Side-chain changes in a minibinder against a bacterial DUF736 domain-containing protein

A site that combines exposed hydrophobic strands with highly charged loops poses two chemical tasks at once. A binder must cover the nonpolar surface while offering partners to arginines and glutamates that are costly to remove from water. The site on this bacterial DUF736 domain-containing protein was of that kind, and it was examined through a ranked series of variants of a 77-residue, four-helix minibinder.

The target sequence was: MMVIGTFRPTNQGGWEGSIETLSIDRKVRLVPNDNRRSDRAPHFIVLRGWSRVGEAWRARTREEAPREFLRVELDDPAWPAPLKVALFPDADGAKAEMVWRRPPREPRSSKLQTETAAIGAEDGEA

The starting binder sequence was: SPEAEYMRLLKEVKKQVPPKIVQKMLWFLEMAAEDNGPNYTEKELKEEAEELAKDFGVKDLELEMKFLRALIKYLNQ

Backbone model:
Amino acid sequence: MMVIGTFRPTNQGGWEGSIETLSIDRKVRLVPNDNRRSDRAPHFIVLRGWSRVGEAWRARTREEAPREFLRVELDDPAWPAPLKVALFPDADGAKAEMVWRRPPREPRSSKLQTETAAIGAEDGEA
Amino acid sequence: SPEAEYMRLLKEVKKQVPPKIVQKMLWFLEMAAEDNGPNYTEKELKEEAEELAKDFGVKDLELEMKFLRALIKYLNQ
Repeated sequence: MMVIGTFRPTNQGGWEGSIETLSIDRKVRLVPNDNRRSDRAPHFIVLRGWSRVGEAWRARTREEAPREFLRVELDDPAWPAPLKVALFPDADGAKAEMVWRRPPREPRSSKLQTETAAIGAEDGEA
Repeated sequence: SPEAEYMRLLKEVKKQVPPKIVQKMLWFLEMAAEDNGPNYTEKELKEEAEELAKDFGVKDLELEMKFLRALIKYLNQ
């Protein structure tokens, strides 16, 4: 598991910080999505300057006293797939850590599904 | 119930792990279980539990394995 960035709250209800890995070194902002049209719409848009580079959703831990965090998805034309990460605010909300962990290896049955789903991304809906 | 067993085991895990680390562990497990959970072999489940125990400071590997099984069952109910 890697911490790939540290973020601070903005006065607009979002987050700002830098993502720093071997291949990524960018300042980004998570800005509230004022134009949500469905329950599935992202709660935040991830911006690099004026460019939309990702989306984020509020999530809660599955605990008796759930704690809020953000699921974040980033994308780049140079990447084979979107990057799934998460943002974890501190208890006081003064800062947050963005973390990544390499997903587990794909099971054999999932590989077969991936081959058939290459033409239809919607198969992951089921 | 799967949820009750999950919550019981989570209480045990929290005795070994700082609250902030538990939060990150739960995010990763939920993501992994949504993508691959029902299809883990026992070998794959043990390998994940070993890595989770190391990454998140759970000293009791058997507890971590029980917890991961309970989470997968809860999410796939």

All structures were predicted by computation, and all outcomes came from scoring their interfaces rather than from measurement. Initially, the binder's second helix crossed the target's strands, the first and fourth met the target loop around Arg62, and the third faced the target's Met1 and its loop beginning at Arg101. Each trial changed the best binder so far, called the parent sequence, and was judged against it.

In the first trial, Tyr6→Asp was far inferior by the score. The tyrosine, in the first helix, had rested against target Arg62 and hydrogen-bonded to its backbone, whereas the variant could not be placed reliably on the target. Although aspartate complements arginine in charge, it probably lacked the reach and broad surface of the ring.

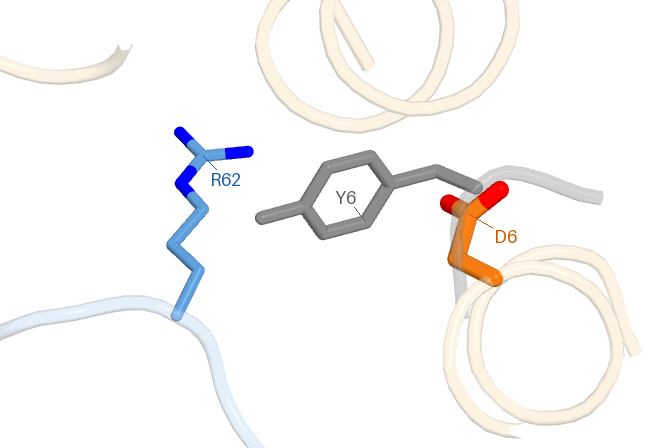
Tyr6→Asp is shown beside target Arg62, with the old side chain in gray, the new one in orange and the target in blue. The close-ups each come from a single predicted structure, whose polar contacts are dashed; only those that persist from model to model count as bonds in the text.

Met7→Asp + Leu26→Gln was computed to be strongly unfavorable. Both original side chains had lain against target Glu63, from the first and second helices respectively, and without them the binding arrangement became uncertain. Repulsion between the new aspartate and that glutamate was plausible, as was a loss of nonpolar packing, but the two changes were not separated.

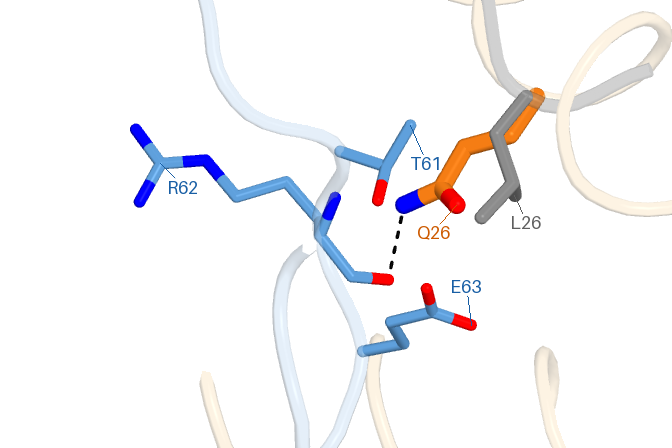
Leu26→Gln is shown with target Thr61, Arg62 and Glu63.

Met7→Gln + Phe28→Asn was about neutral by the score and was not retained. Binder Gln7 stayed against target Glu63 and added hydrogen bonds to the backbone of Arg62 and Glu64. In the second helix, Asn28 gave up the ring's contact with target Pro104 but hydrogen-bonded to Arg101. These gains may have offset losses elsewhere, including the salt bridge from binder Asp55 to that arginine.

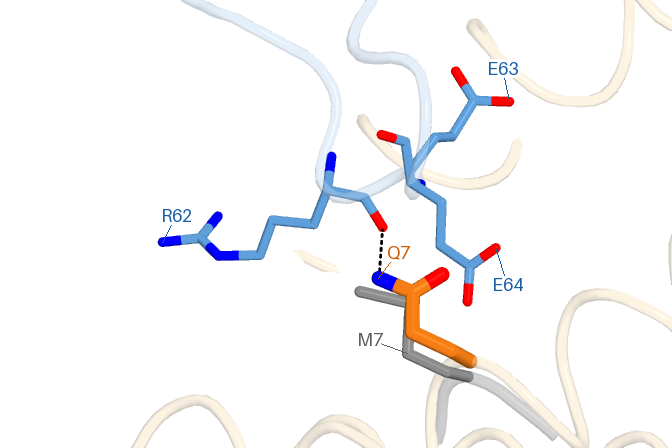
Met7→Gln appears alongside target Arg62, Glu63 and Glu64.

The next trial, Phe28→Gln + Tyr74→Lys, was inferior by the score. The glutamine touched target Met1 and Arg101 but not Pro104, while the lysine, in the fourth helix, lost the tyrosine's contact with target Arg62. Two salt bridges to target Arg101 also disappeared. Removal of either ring could have contributed.

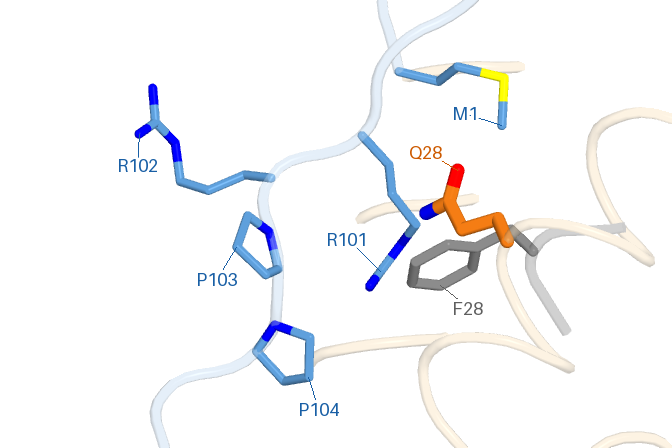
Phe28→Gln is drawn with target Met1 and the stretch from Arg101 to Pro104.

Ile21→Leu + Glu51→Ser was computed to be favorable, and both changes entered the parent sequence. In the second helix, the leucine grazed target Met1, where isoleucine had made no lasting contact. In the third, serine replaced a salt bridge to target Arg101 with a hydrogen bond and settled against Pro104. Binder Gln23 also gained hydrogen bonds to target Arg67. A small polar residue may have fitted the Arg101 loop more closely, although neither change was tested alone.

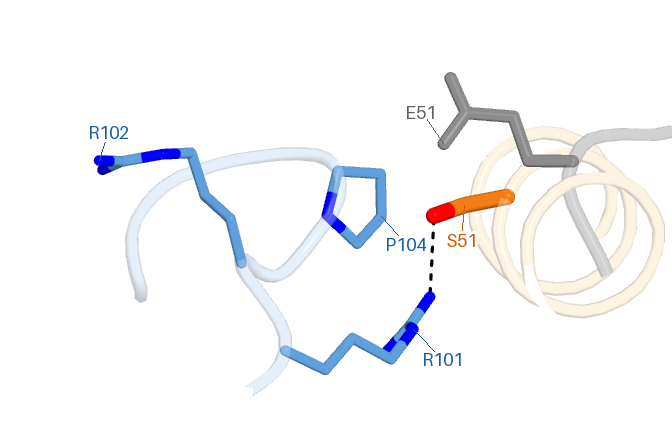
Glu51→Ser is shown near target Arg101, Arg102 and Pro104.

Against this new parent sequence, Tyr6→Asp + Lys11→Tyr was markedly inferior by the score. No dependable arrangement of the complex emerged. The first-helix lysine had only brushed target Glu64, so losing the hold of binder Tyr6 on target Arg62 was the likelier cause, as the first trial suggested.

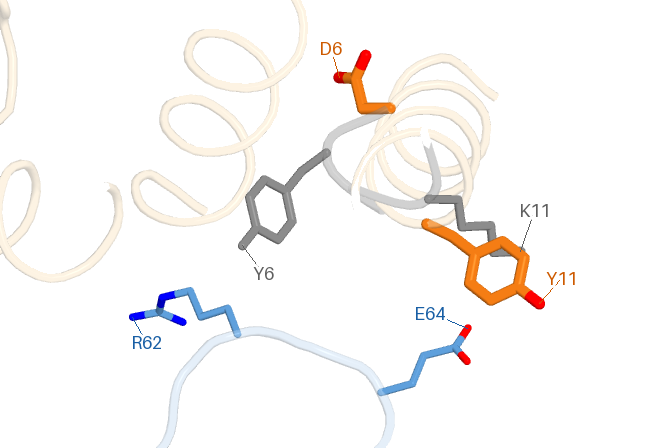
Tyr6→Asp + Lys11→Tyr is overlaid on the parent's pose, with target Arg62 and Glu64.

Met31→Phe was computed to be highly unfavorable. The second-helix methionine had scarcely reached target Lys84, while the ring pressed against both Lys84 and Pro104. However, binder Gln23 lost its hydrogen bonds to target Arg67, and binder Glu30 lost one to the backbone of target Arg62. The rigid ring may have shifted the helix, gaining local contact at the expense of more distant interactions.

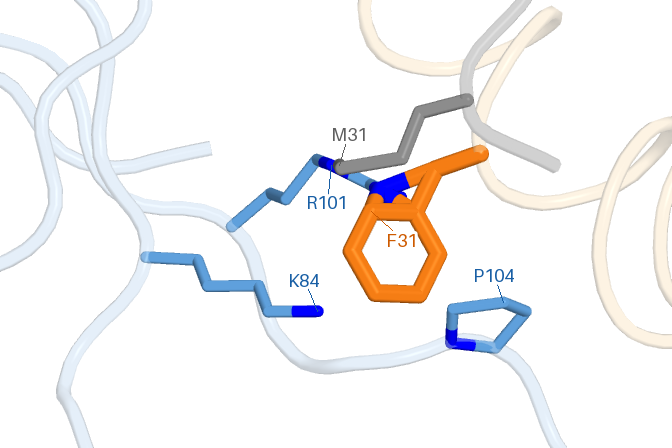
Met31→Phe is drawn among target Lys84, Arg101 and Pro104.

Ser51→Met + Asp55→Glu, both in the third helix, left the score essentially unchanged, and the parent sequence stood. Methionine lost the serine's hydrogen bond to target Arg101 and its contact with Pro104. Glutamate preserved the aspartate's salt bridge to target Arg101 and hydrogen bond to the Met1 backbone, suggesting that either acid could serve.

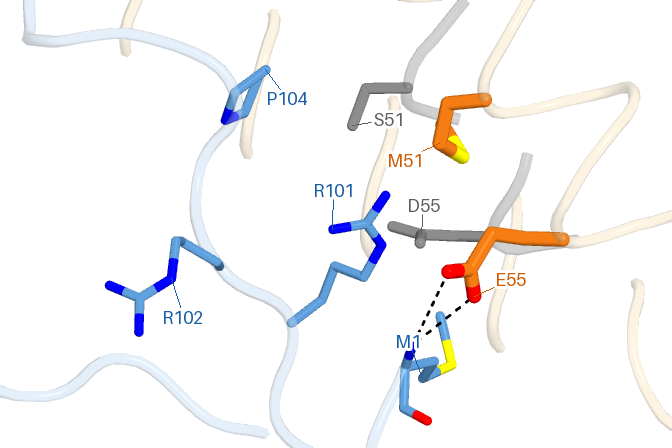
Ser51→Met + Asp55→Glu appears with target Met1, Arg101, Arg102 and Pro104.

Lys24→Gln + Leu75→Ile was computed to be roughly neutral and was not adopted. In the second helix, glutamine gave up a salt bridge to target Glu97 and contact with Met1, but still lay against Phe88 and Val99. In the fourth, isoleucine met target Arg62 as leucine had. The salt bridge therefore appeared dispensable here.

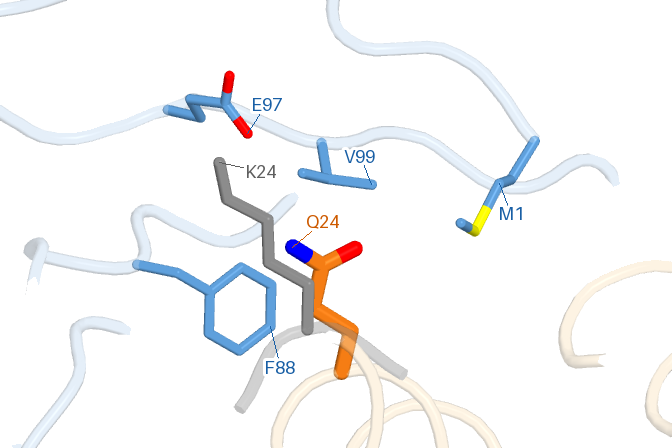
Lys24→Gln is shown with target Met1, Phe88, Glu97 and Val99.

By the score, Phe56→Trp was inferior to the parent sequence. Either ring reached from the third helix to target Met1, so the extra bulk found no new partner. Meanwhile, binder Trp27 and Phe28 lost contact with target Arg71 and Val99 respectively, perhaps because the indole altered how the binder sat on the strands.

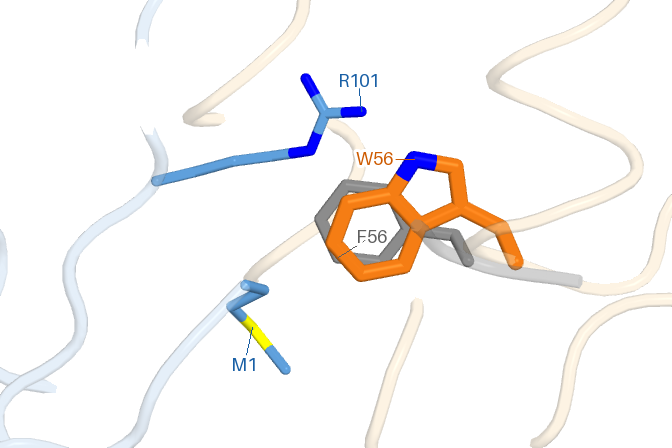
Phe56→Trp is drawn beside target Met1 and Arg101.

Glu30→Ala + Phe56→Ser proved far inferior by the score. The second-helix glutamate had lain along target Thr61 and Arg62, hydrogen-bonding to the latter's backbone, and the phenylalanine had covered target Met1. Neither small replacement kept a consistent contact. Two separate supports were thus removed, and their shares of the penalty remained unknown.

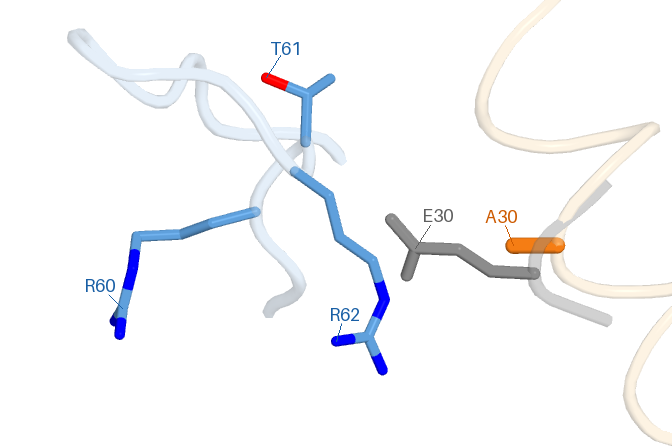
Glu30→Ala is shown with target Arg60, Thr61 and Arg62.

Asn36→Leu + Asn39→Glu was superior by the score and was carried forward. The asparagines, in the second helix and the following loop, had contributed little contact. The leucine's backbone now hydrogen-bonded to target Arg108, which the glutamate lightly touched, and binder Asp35 and Glu48 gained salt bridges to target Arg105. Closer engagement of this basic segment apparently outweighed contacts lost at target Arg62 and Arg101, though neither change could be credited alone.

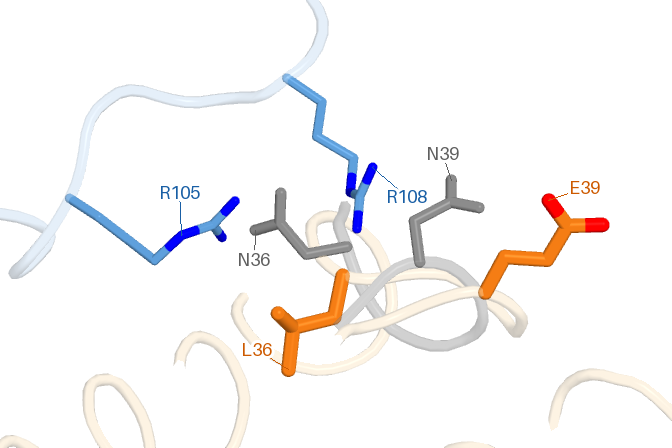
Asn36→Leu + Asn39→Glu appears beside target Arg105 and Arg108.

Tyr6→Val + Tyr74→Lys was computed to be strongly unfavorable. Both tyrosines had rested on target Arg62. Valine hardly reached it and made no hydrogen bond to its backbone, while lysine brought a like charge close. Binder Leu75 also lost hold of that arginine, consistent with the dismantling of a shared packing site.

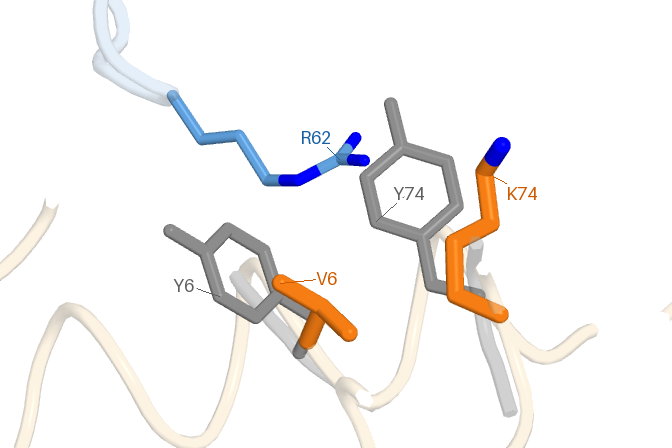
Tyr6→Val + Tyr74→Lys is drawn around target Arg62.

Trp27→Val was superior by the score and joined the parent sequence. Midway along the second helix, valine kept the tryptophan's contacts with target Phe69 and Phe88 while releasing Arg71. Binder Phe28 now reached target Phe88, Gln23 exchanged a hydrogen bond to the target's Arg67 backbone for one to that of Glu68, and binder Glu30 returned to target Arg62. A compact hydrophobic residue probably let its neighbors settle more closely.

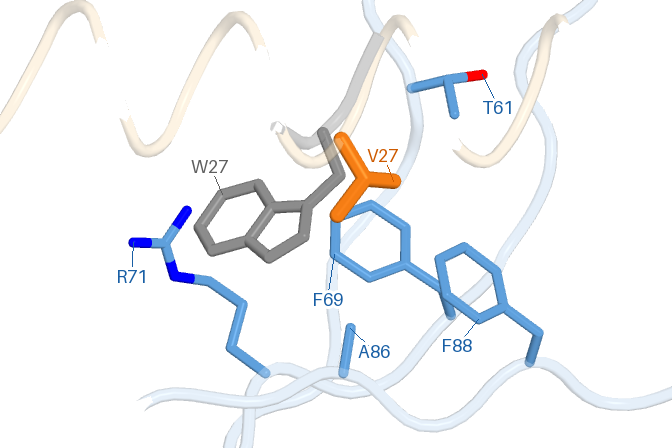
Trp27→Val is shown with target Thr61, Phe69, Arg71, Ala86 and Phe88.

Gln23→Asp + Asp55→Glu was about equivalent by the score and was set aside. In the second helix, aspartate lost the hydrogen bond to the backbone of target Glu68 and approached the like charge of Glu63, but formed a salt bridge with Arg67. Binder Glu55 kept the bridge to target Arg101 and added a hydrogen bond to the Met1 backbone. Gains and losses seemed to cancel.

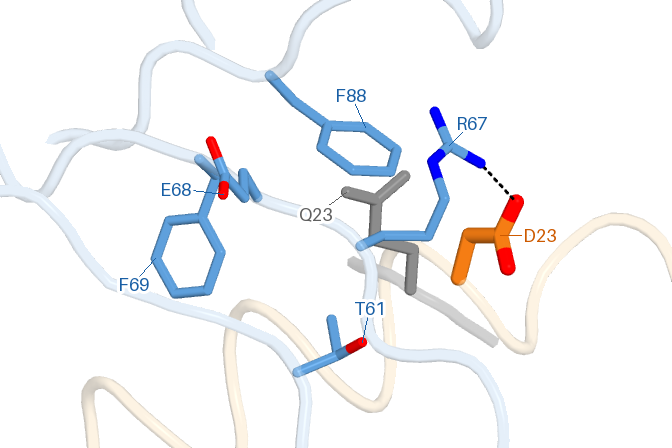
Gln23→Asp is drawn with target Thr61, Arg67, Glu68, Phe69 and Phe88.

The computed effect of Tyr6→Arg + Thr41→Tyr was highly unfavorable. Arginine preserved the hydrogen bond to the backbone of target Arg62 but not the packing against that residue, and binder loop position 41 made no persistent contact in either form. This suggested that the hydrogen bond alone could not replace the ring, although the added positive charge or an indirect effect of the loop change might also have mattered.

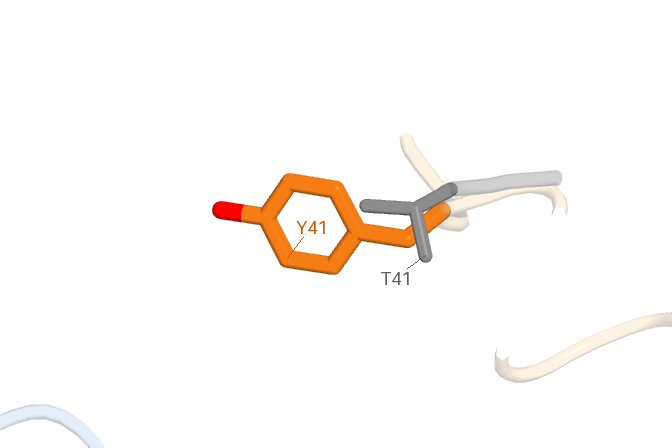
Thr41→Tyr is shown with no target residue near enough to be drawn.

Lys24→Leu + Ser51→Tyr was inferior by the score. Leucine touched target Met1 and Val99 in place of Phe88 and Glu97, while tyrosine lay against target Pro103 and Pro104 without the serine's hydrogen bond to Arg101. Earlier variants had tolerated losing each polar interaction, so the cost may instead have come from displacement, which was suggested by binder Gln23 losing its bond to target Glu68 and binder Phe28 leaving target Phe88.

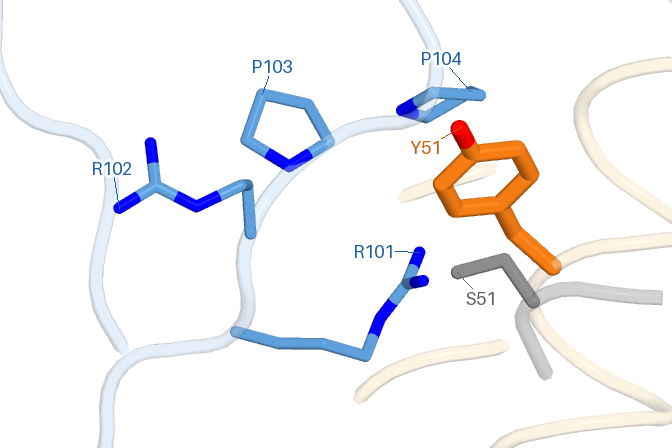
Ser51→Tyr appears with target Arg101, Arg102, Pro103 and Pro104.

Gln23→Ala was computed to be unfavorable. Alanine still touched target Arg67 and Phe88, but its methyl group could not hydrogen-bond to the Glu68 backbone. Unlike the aspartate tried earlier, it offered no salt bridge of its own in exchange, which suggested that this position benefited from some polar interaction.

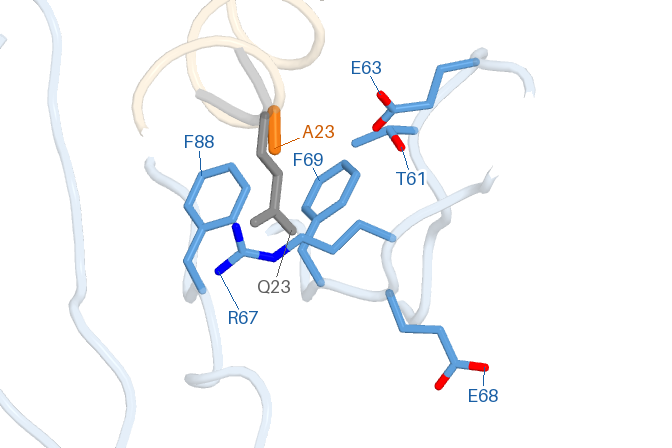
Gln23→Ala is shown among target Thr61, Glu63, Arg67, Glu68, Phe69 and Phe88.

The best design overall carried Ile21→Leu + Trp27→Val + Asn36→Leu + Asn39→Glu + Glu51→Ser. It was far superior to the start by the score, and its interface was predicted with confidence.

Its sequence was: SPEAEYMRLLKEVKKQVPPKLVQKMLVFLEMAAEDLGPEYTEKELKEEAESLAKDFGVKDLELEMKFLRALIKYLNQ

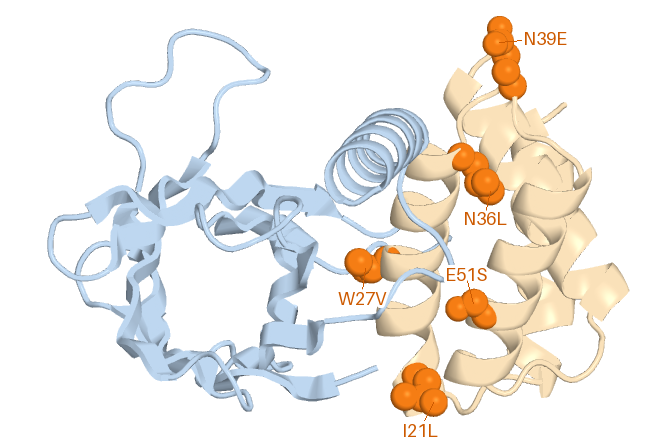
The whole final complex is shown with the target in pale blue, the binder in pale orange and the side chains that differ from the start as orange spheres.

Taken together, the predictions favored a binder that surrounded target Arg62 with tyrosines at positions 6 and 74, an aliphatic residue at 75 and glutamate at 30, with uncharged residues at 7 and 26 beside target Glu63. Of these, the evidence for binder Tyr6 was the most direct. Over the strands, they favored a compact hydrophobic residue at binder position 27, a polar one at 23 and flexible methionine at 31, with phenylalanines retained at 28 and 56. Toward the target's basic segment from Arg101 to Arg108, they favored serine at binder position 51 and an acid at 39, each introduced alongside a leucine (at 21 and 36), and accepted either acid at 55. They disfavored stripping the rings from around target Arg62, placing positive charge beside it, and enlarging binder positions 31 or 56 with bulkier aromatic side chains.